Client: The target is the putative glyoxalase superfamily protein PhnB, from the Terrabacteria group.

Target sequence: MIKVGSMQLWVHDQDEALRFYTEKVGFEVRHDVTLGDMGDFRWLTVGTPGENFELVLMAIPGEPVMDPQTADEVRKLMAKGFAGTLFLSTDDCRASFKELSGRGVEFNEEPHDTPYGVDAGFRDPSGNSVRLTQPNF

Starting binder: MSRKRRILERLLEQVEEYLEELGKKSPKLRKYLEKMRRRIERLLKDLDDGDADSEEIEASIGFFRSMLWAIRIADRLISDAIRRRQ

Predicted starting complex, target first:
Amino acid sequence: MIKVGSMQLWVHDQDEALRFYTEKVGFEVRHDVTLGDMGDFRWLTVGTPGENFELVLMAIPGEPVMDPQTADEVRKLMAKGFAGTLFLSTDDCRASFKELSGRGVEFNEEPHDTPYGVDAGFRDPSGNSVRLTQPNF
Amino acid sequence: MSRKRRILERLLEQVEEYLEELGKKSPKLRKYLEKMRRRIERLLKDLDDGDADSEEIEASIGFFRSMLWAIRIADRLISDAIRRRQ
């Protein structure tokens, strides 16, 4: 049986992303380990309470893994809005919107009715898109 | 523990394959892969000695999965560009 274990989002600043997802969005740290002998690579993962799924907050790698030109291209595409997208669900989108807005999340799209429920959206500090949906099914 | 040992042994084989195949192309990449090999060898020794840190091993596996994949993608992109120029 195939299961979803984790997915990755590239982030520009791992500390900033960690604060955003934990302090503002309400995720929990699952792993935060730095490998000093590997150029201070930081394995940073977060998840929602009570679930096994992990979101990997990954720094865009440098040499020798990714050359500077390729890394710059990735950053430029992210700045144009072609970063990752994370889909979250909630039992009450309007209540979640008030809670997250009160913590400093700036929504691009406030809660609104759609064929599949109430939907809202925001971006993380690196430009990744986050959809917050209260499904009607 | 024996599952983590098998994973690390398989990753060691993969790093050694990368060293043989890709390490000749870039001194920086070869040094990086040699560091990876040394880390895997240390983790295997820690398991044998009963000193294993489970959190460090899990983070290391995450690192190897992520970076070895990125290295393979980068190598494929360079190879494709060379073929197109010829």

Consultant: The structures and binding effects discussed here are computed estimates, which only experiments could confirm.

Client: With the starting binder as the reference, what does F63T in helix 3 do?

Consultant: This mutant is expected to be a weaker binder. The binder's Phe63 rests against a hydrophobic patch formed by target Leu35, Met38 and Phe41. Threonine keeps Leu35 and Phe41 but loses Met38. Binder Met36 and Phe64 pick up that methionine, and binder Ser66 meets target Met58, but these apparently cannot make up for a small, partly polar side chain at position 63.

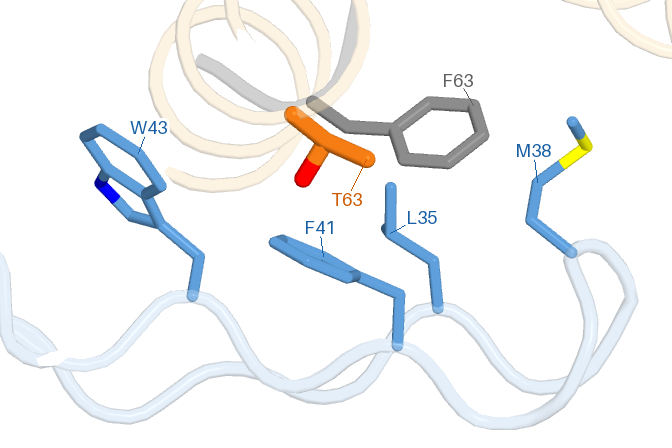
F63T beside target Leu35, Met38, Phe41 and Trp43, with the old side chain in gray, the new one in orange and target residues in blue. Throughout, dashed lines are the polar contacts of just the one model drawn; the text counts only contacts that most of the models share.

Client: What about I71K, further along that helix?

Consultant: It scores below the reference. Both isoleucine and lysine touch target Val65, while elsewhere binder Glu55 loses its contact with target Val33. Lysine's carbon chain can lie against a valine, but its charged tip probably suits this nonpolar spot poorly.

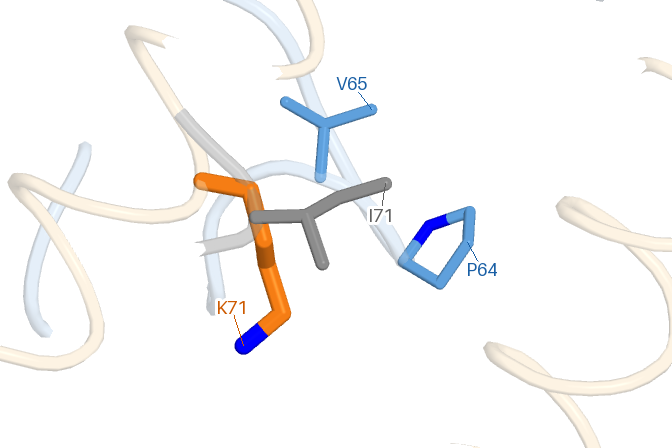
I71K with target Pro64 and Val65.

Client: And G62A, also in helix 3?

Consultant: The edit is expected to reduce affinity. Binder Gly62 only grazes target Trp43, whereas alanine sits against it, and binder Lys35 gains a hydrogen bond to the backbone of target Asp37. These added contacts do not explain the result, though the methyl group may crowd the tryptophan.

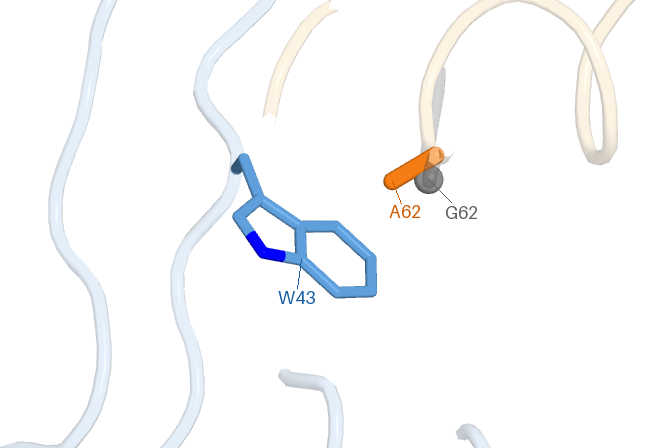
G62A next to target Trp43.

Client: How does R39I in helix 2 fare?

Consultant: This mutant is predicted to bind more weakly. Binder Arg39 lies along target Leu35 and forms a salt bridge with target Asp37. Isoleucine gives up both and touches target Met38 instead. Asp37 finds other partners, a salt bridge with binder Arg42 and a backbone hydrogen bond with binder Lys35, yet arginine's combination of a long nonpolar stem and a positive tip seems to suit position 39 better.

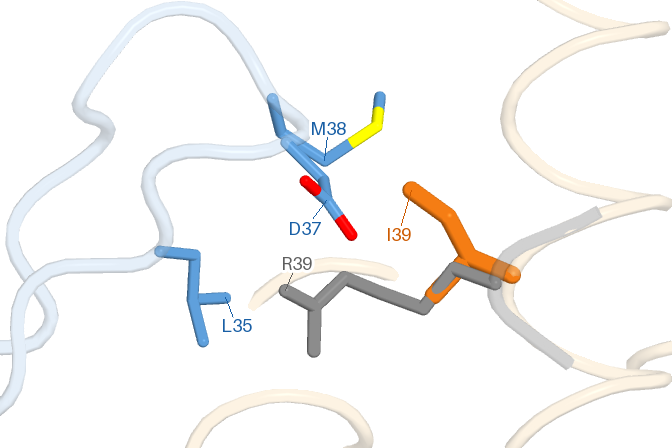
R39I with target Leu35, Asp37 and Met38.

Client: What happens with K45R in the same helix?

Consultant: It scores level with the reference, so lysine stays. Neither side chain makes a lasting contact with the target, and the positive charge is conserved.

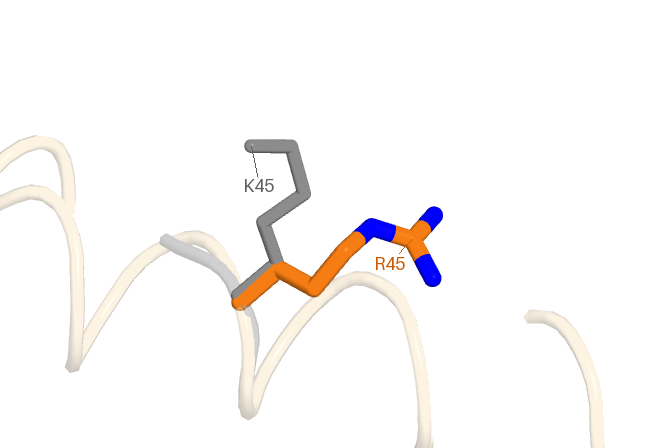
K45R, with no target residue close enough to draw.

Client: And D49R, a turn further on?

Consultant: Predicted affinity is essentially unchanged. The edit reverses a charge, but neither aspartate nor arginine engages the target steadily from here, which probably explains the indifference.

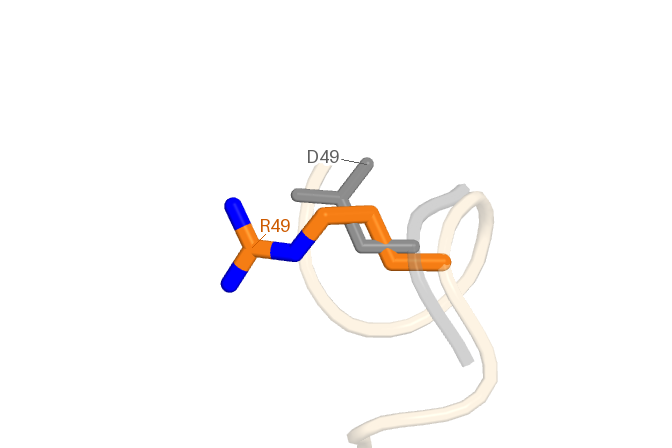
D49R, with no target residue near enough to show.

Client: What does K35L in helix 2 do?

Consultant: It is expected to bind about as well as the reference. Binder Lys35 leans on target Met38, and leucine does the same. That suggests the contact relies on the hydrocarbon part of the side chain, which either residue supplies. The starting binder remains the reference.

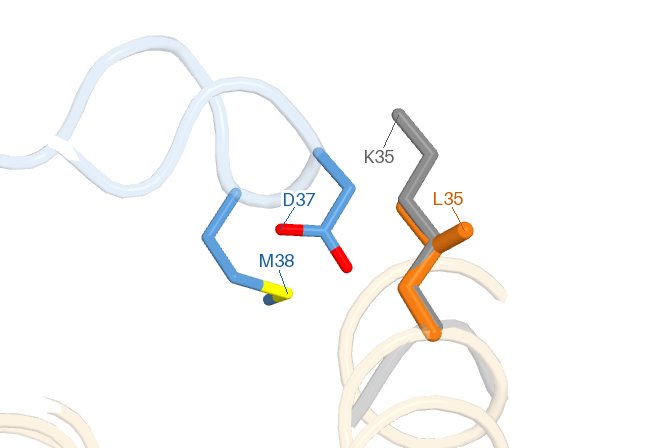
K35L near target Asp37 and Met38.

Client: How about A81R, toward the end of helix 3?

Consultant: This mutant is predicted to bind more tightly. Binder Ala81 has no stable contact with the target. Arginine forms salt bridges with target Asp67 and Glu73, lies against Gln69 and hydrogen-bonds to Thr70. Its length and its positive, hydrogen-donating tip appear well matched to an acidic, polar patch beyond alanine's reach.

Elsewhere, binder Lys35 gains a hydrogen bond to the backbone of target Asp37, binder Arg39 meets target Met38, and binder Ser66 meets target Met58. A81R is carried forward in the new reference.

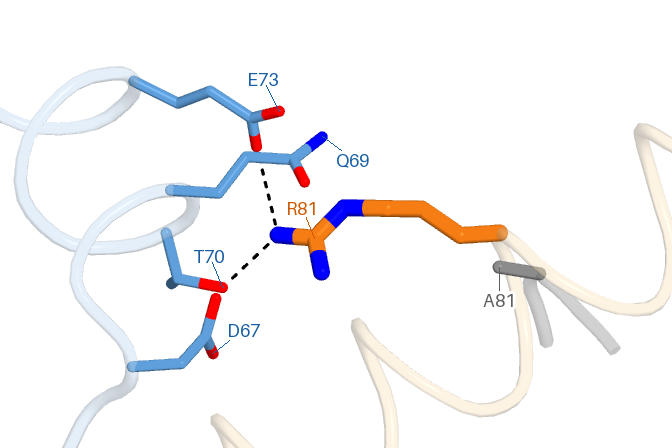
A81R with target Asp67, Gln69, Thr70 and Glu73, the old binder laid onto the new pose.

Client: On that background, what does R42V in helix 2 do?

Consultant: It makes no appreciable difference to predicted binding. Binder Arg42 only brushes target Asp37, and valine has no steady partner. Binder Tyr32 also loses its contact with target Met38, at no evident cost. The edit is not kept.

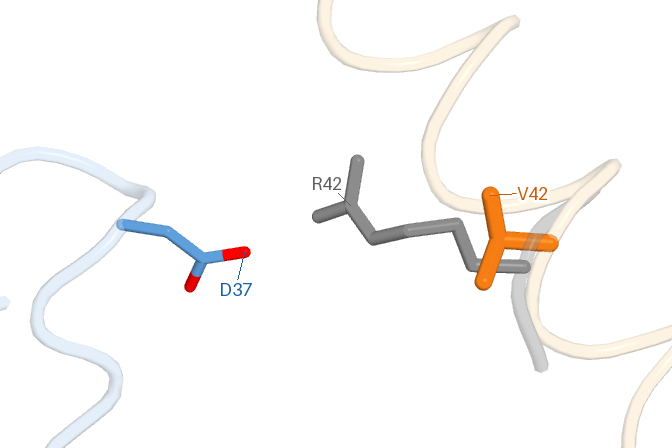
R42V near target Asp37.

Client: What if position 81 becomes lysine, R81K?

Consultant: That is expected to reduce affinity. Lysine holds none of arginine's contacts with target Asp67, Gln69, Thr70 or Glu73. Binder Arg39 also parts from target Met38, and binder Ile78 from target Asp67. Positive charge alone thus seems insufficient: arginine reaches further, and its flat guanidinium group can bond to several partners at once. Arg81 stays.

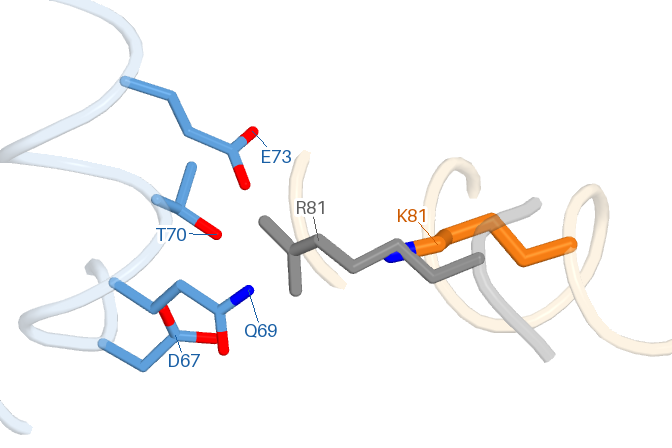
R81K with target Asp67, Gln69, Thr70 and Glu73.

Client: And A74Q in helix 3?

Consultant: This mutant is expected to be a stronger binder. Binder Ala74 touches only target Met66. Glutamine stretches along target Val65, Met66 and Asp67, and hydrogen-bonds to Thr70 and to both the backbone and side chain of Asp67. Its amide can donate and accept hydrogen bonds, which plausibly suits a place where a nonpolar loop gives way to polar residues.

The predicted gain comes even though binder Arg39, Ser66 and Ile78 lose their contacts with target Met38, Met58 and Asp67, respectively. The reference now carries A74Q and A81R.

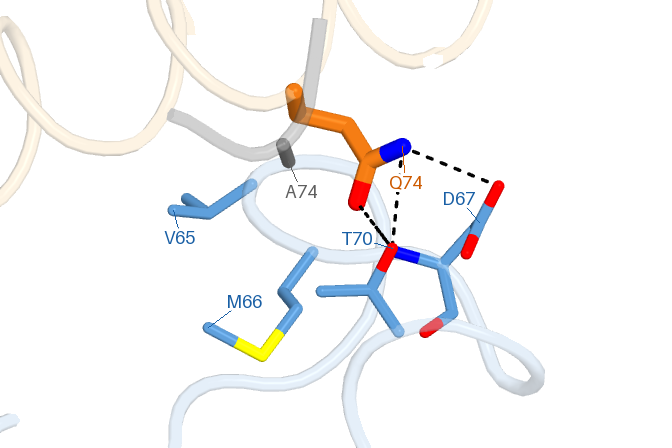
A74Q with target Val65, Met66, Asp67 and Thr70.

Client: Returning to position 63, how does F63M compare?

Consultant: It scores on a par with the reference. Methionine keeps phenylalanine's contacts with target Leu35, Met38 and Phe41. An aromatic ring therefore seems dispensable if the side chain is long and nonpolar enough to span the patch. With no gain, Phe63 is retained.

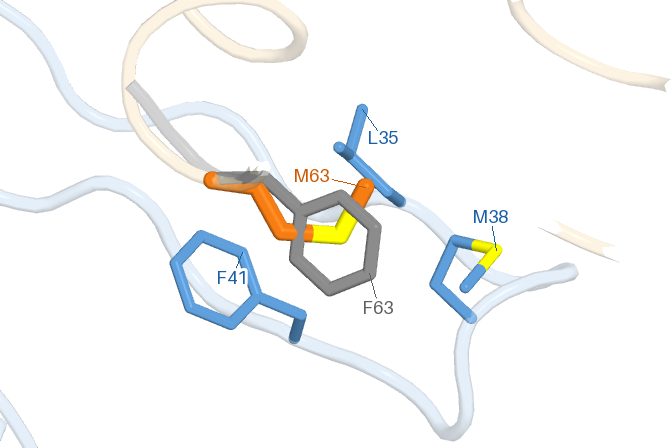
F63M with target Leu35, Met38 and Phe41.

Client: What about K28S, early in helix 2?

Consultant: No real change in affinity is expected. Binder Lys28 forms a salt bridge with target Glu63 in the starting model, but in the current reference it merely skims target Pro64, as does serine. Binder Glu58 gains a hydrogen bond to target His31 without apparent benefit, and the reference stands.

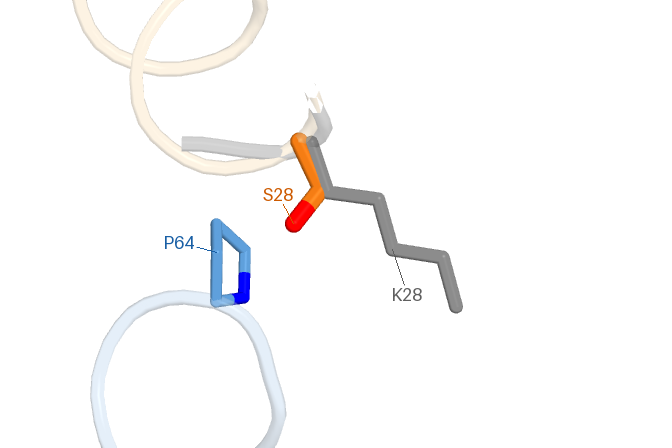
K28S near target Pro64.

Client: How does F63Y do?

Consultant: The mutant is predicted to bind more weakly. Tyrosine still touches target Leu35, Met38 and Phe41, but binder Met67 loses its contact with Phe41. New hydrogen bonds, from binder Glu58 to target His31 and from binder Ser66 to target Gln8, do not compensate. The added hydroxyl may be unwelcome in the hydrophobic patch, or may disturb the neighbouring packing.

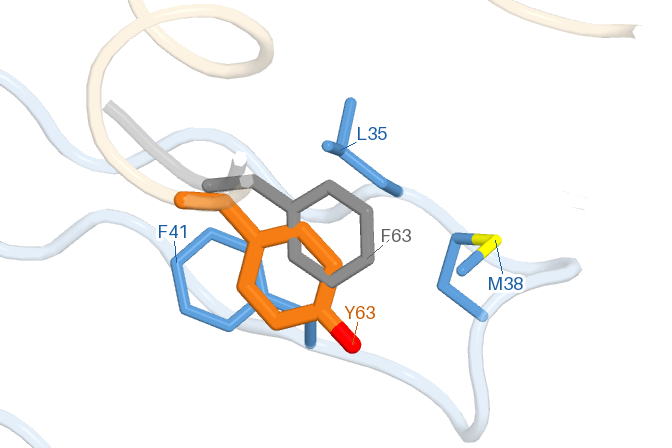
F63Y with target Leu35, Met38 and Phe41.

Client: And L29H in helix 2?

Consultant: This one scores below the reference. Binder Leu29 sits against target Pro64. Histidine keeps that contact and adds a hydrogen bond to the proline's backbone, so the contacts alone do not account for the drop. Perhaps partly burying a polar ring costs more than the bond returns.

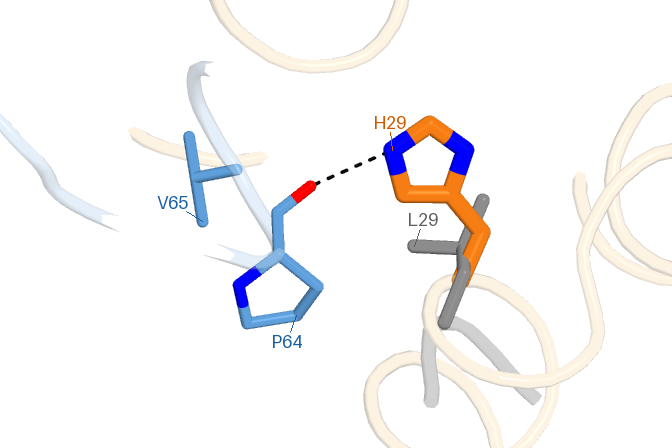
L29H with target Pro64 and Val65.

Client: What does E55P, near the start of helix 3, do?

Consultant: Predicted binding stays about the same. Binder Glu55 hydrogen-bonds to target His31 in the reference, while proline makes only glancing contact with target Val33. Binder Glu58 takes over the bond to His31, which may offset the loss, and proline is often tolerated in a helix's first turn. The edit is not adopted.

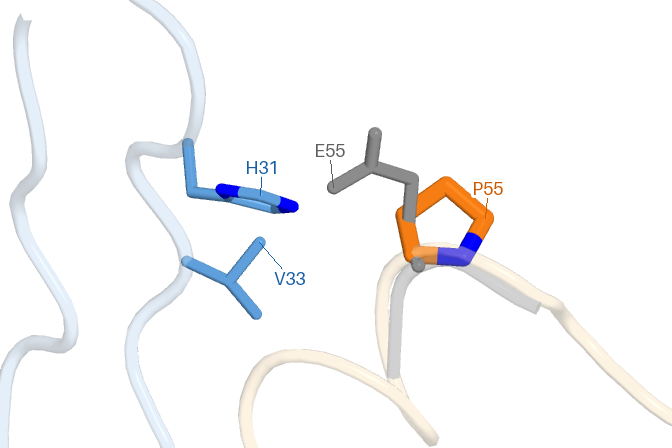
E55P with target His31 and Val33.

Client: How about F63V?

Consultant: It is expected to be a weaker binder. Valine keeps target Leu35 and Phe41 and adds Trp43, but loses Met38. Binder Phe64 moves in on that methionine, binder Tyr32 meets target Phe41, and binder Ser66 hydrogen-bonds to target Gln8, all without rescuing it. Valine is nonpolar yet loses the same contact as threonine, which suggests that reach matters here as well as hydrophobicity.

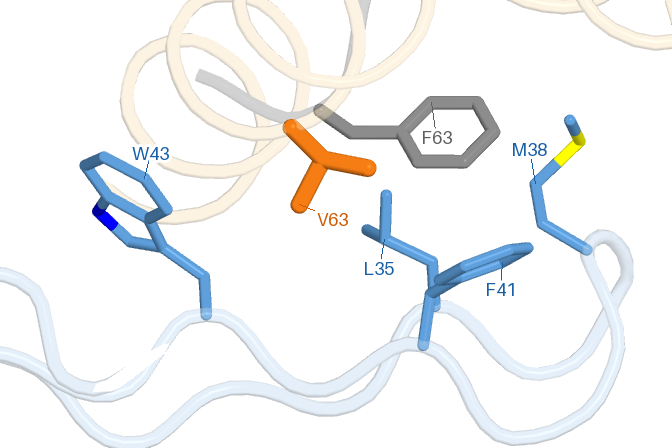
F63V with target Leu35, Met38, Phe41 and Trp43.

Client: What follows from the charge reversal K28E?

Consultant: The mutant scores much like the reference and is not kept. Glutamate, like lysine, makes only fleeting contact with target Pro64. With positive, neutral and negative side chains all comparable, binder position 28 seems to contribute little.

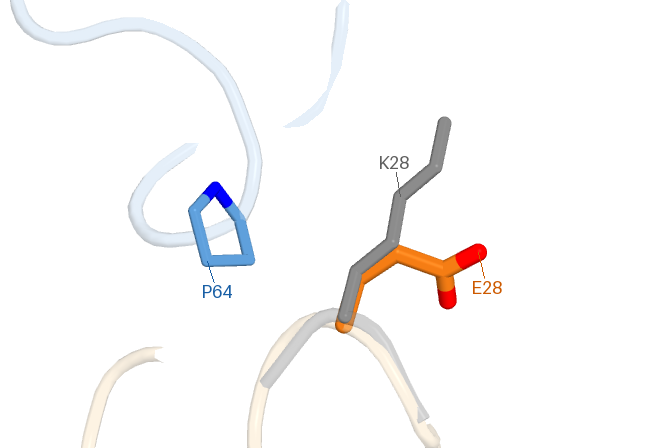
K28E near target Pro64.

Client: And E58M in helix 3?

Consultant: It is expected to leave affinity about where it is. Binder Glu58 lies at the fringe of target His31 and Trp43, and methionine retains only a faint contact with Trp43. A hydrophobic side chain probably gains little when it has so little surface to cover.

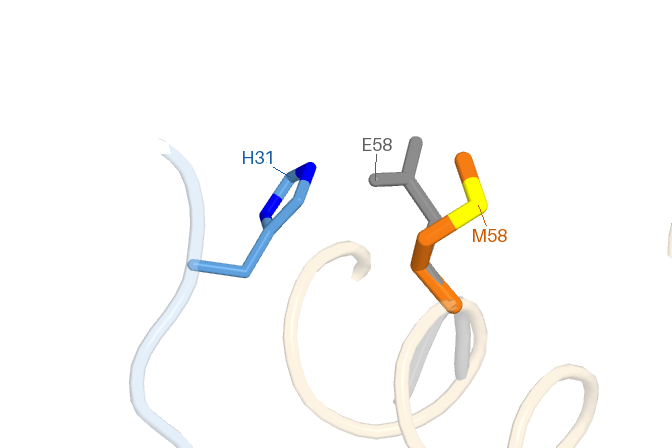
E58M near target His31.

Client: Which design comes out best overall?

Consultant: The one carrying A81R and A74Q. It scores far above the starting binder, and its interface is predicted with confidence.

Final binder: MSRKRRILERLLEQVEEYLEELGKKSPKLRKYLEKMRRRIERLLKDLDDGDADSEEIEASIGFFRSMLWAIRIQDRLISDRIRRRQ

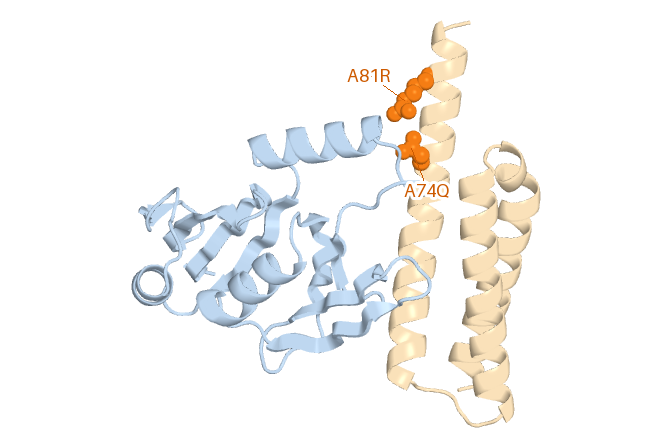
The whole final complex, with the target in pale blue, the binder in pale orange and the side chains changed by A74Q and A81R as orange spheres.

Client: So what does this target want from a binder?

Consultant: The predictions favor a hydrophobic centre with long polar side chains at its edges. Binder position 63 needs a large nonpolar residue, phenylalanine or methionine, spanning target Leu35, Met38 and Phe41. Nonpolar Leu29 and Ile71 on the binder suit target Pro64 and Val65. Binder Tyr32, Ala59 and Met67 complete this surface in the model, though no edit tests them.

At the edges, the predictions favor binder Arg39 by target Leu35 and Asp37, binder Gln74 bonding to target Asp67 and Thr70, and binder Arg81 reaching target Asp67, Gln69 and Thr70. Binder positions 28, 35, 42, 45, 49, 55 and 58 tolerate the edits tried without gaining from them.

They disfavor short or hydroxyl-bearing side chains at binder position 63, histidine at 29, lysine at 71 or 81, isoleucine at 39, and even alanine in place of Gly62, which faces target Trp43.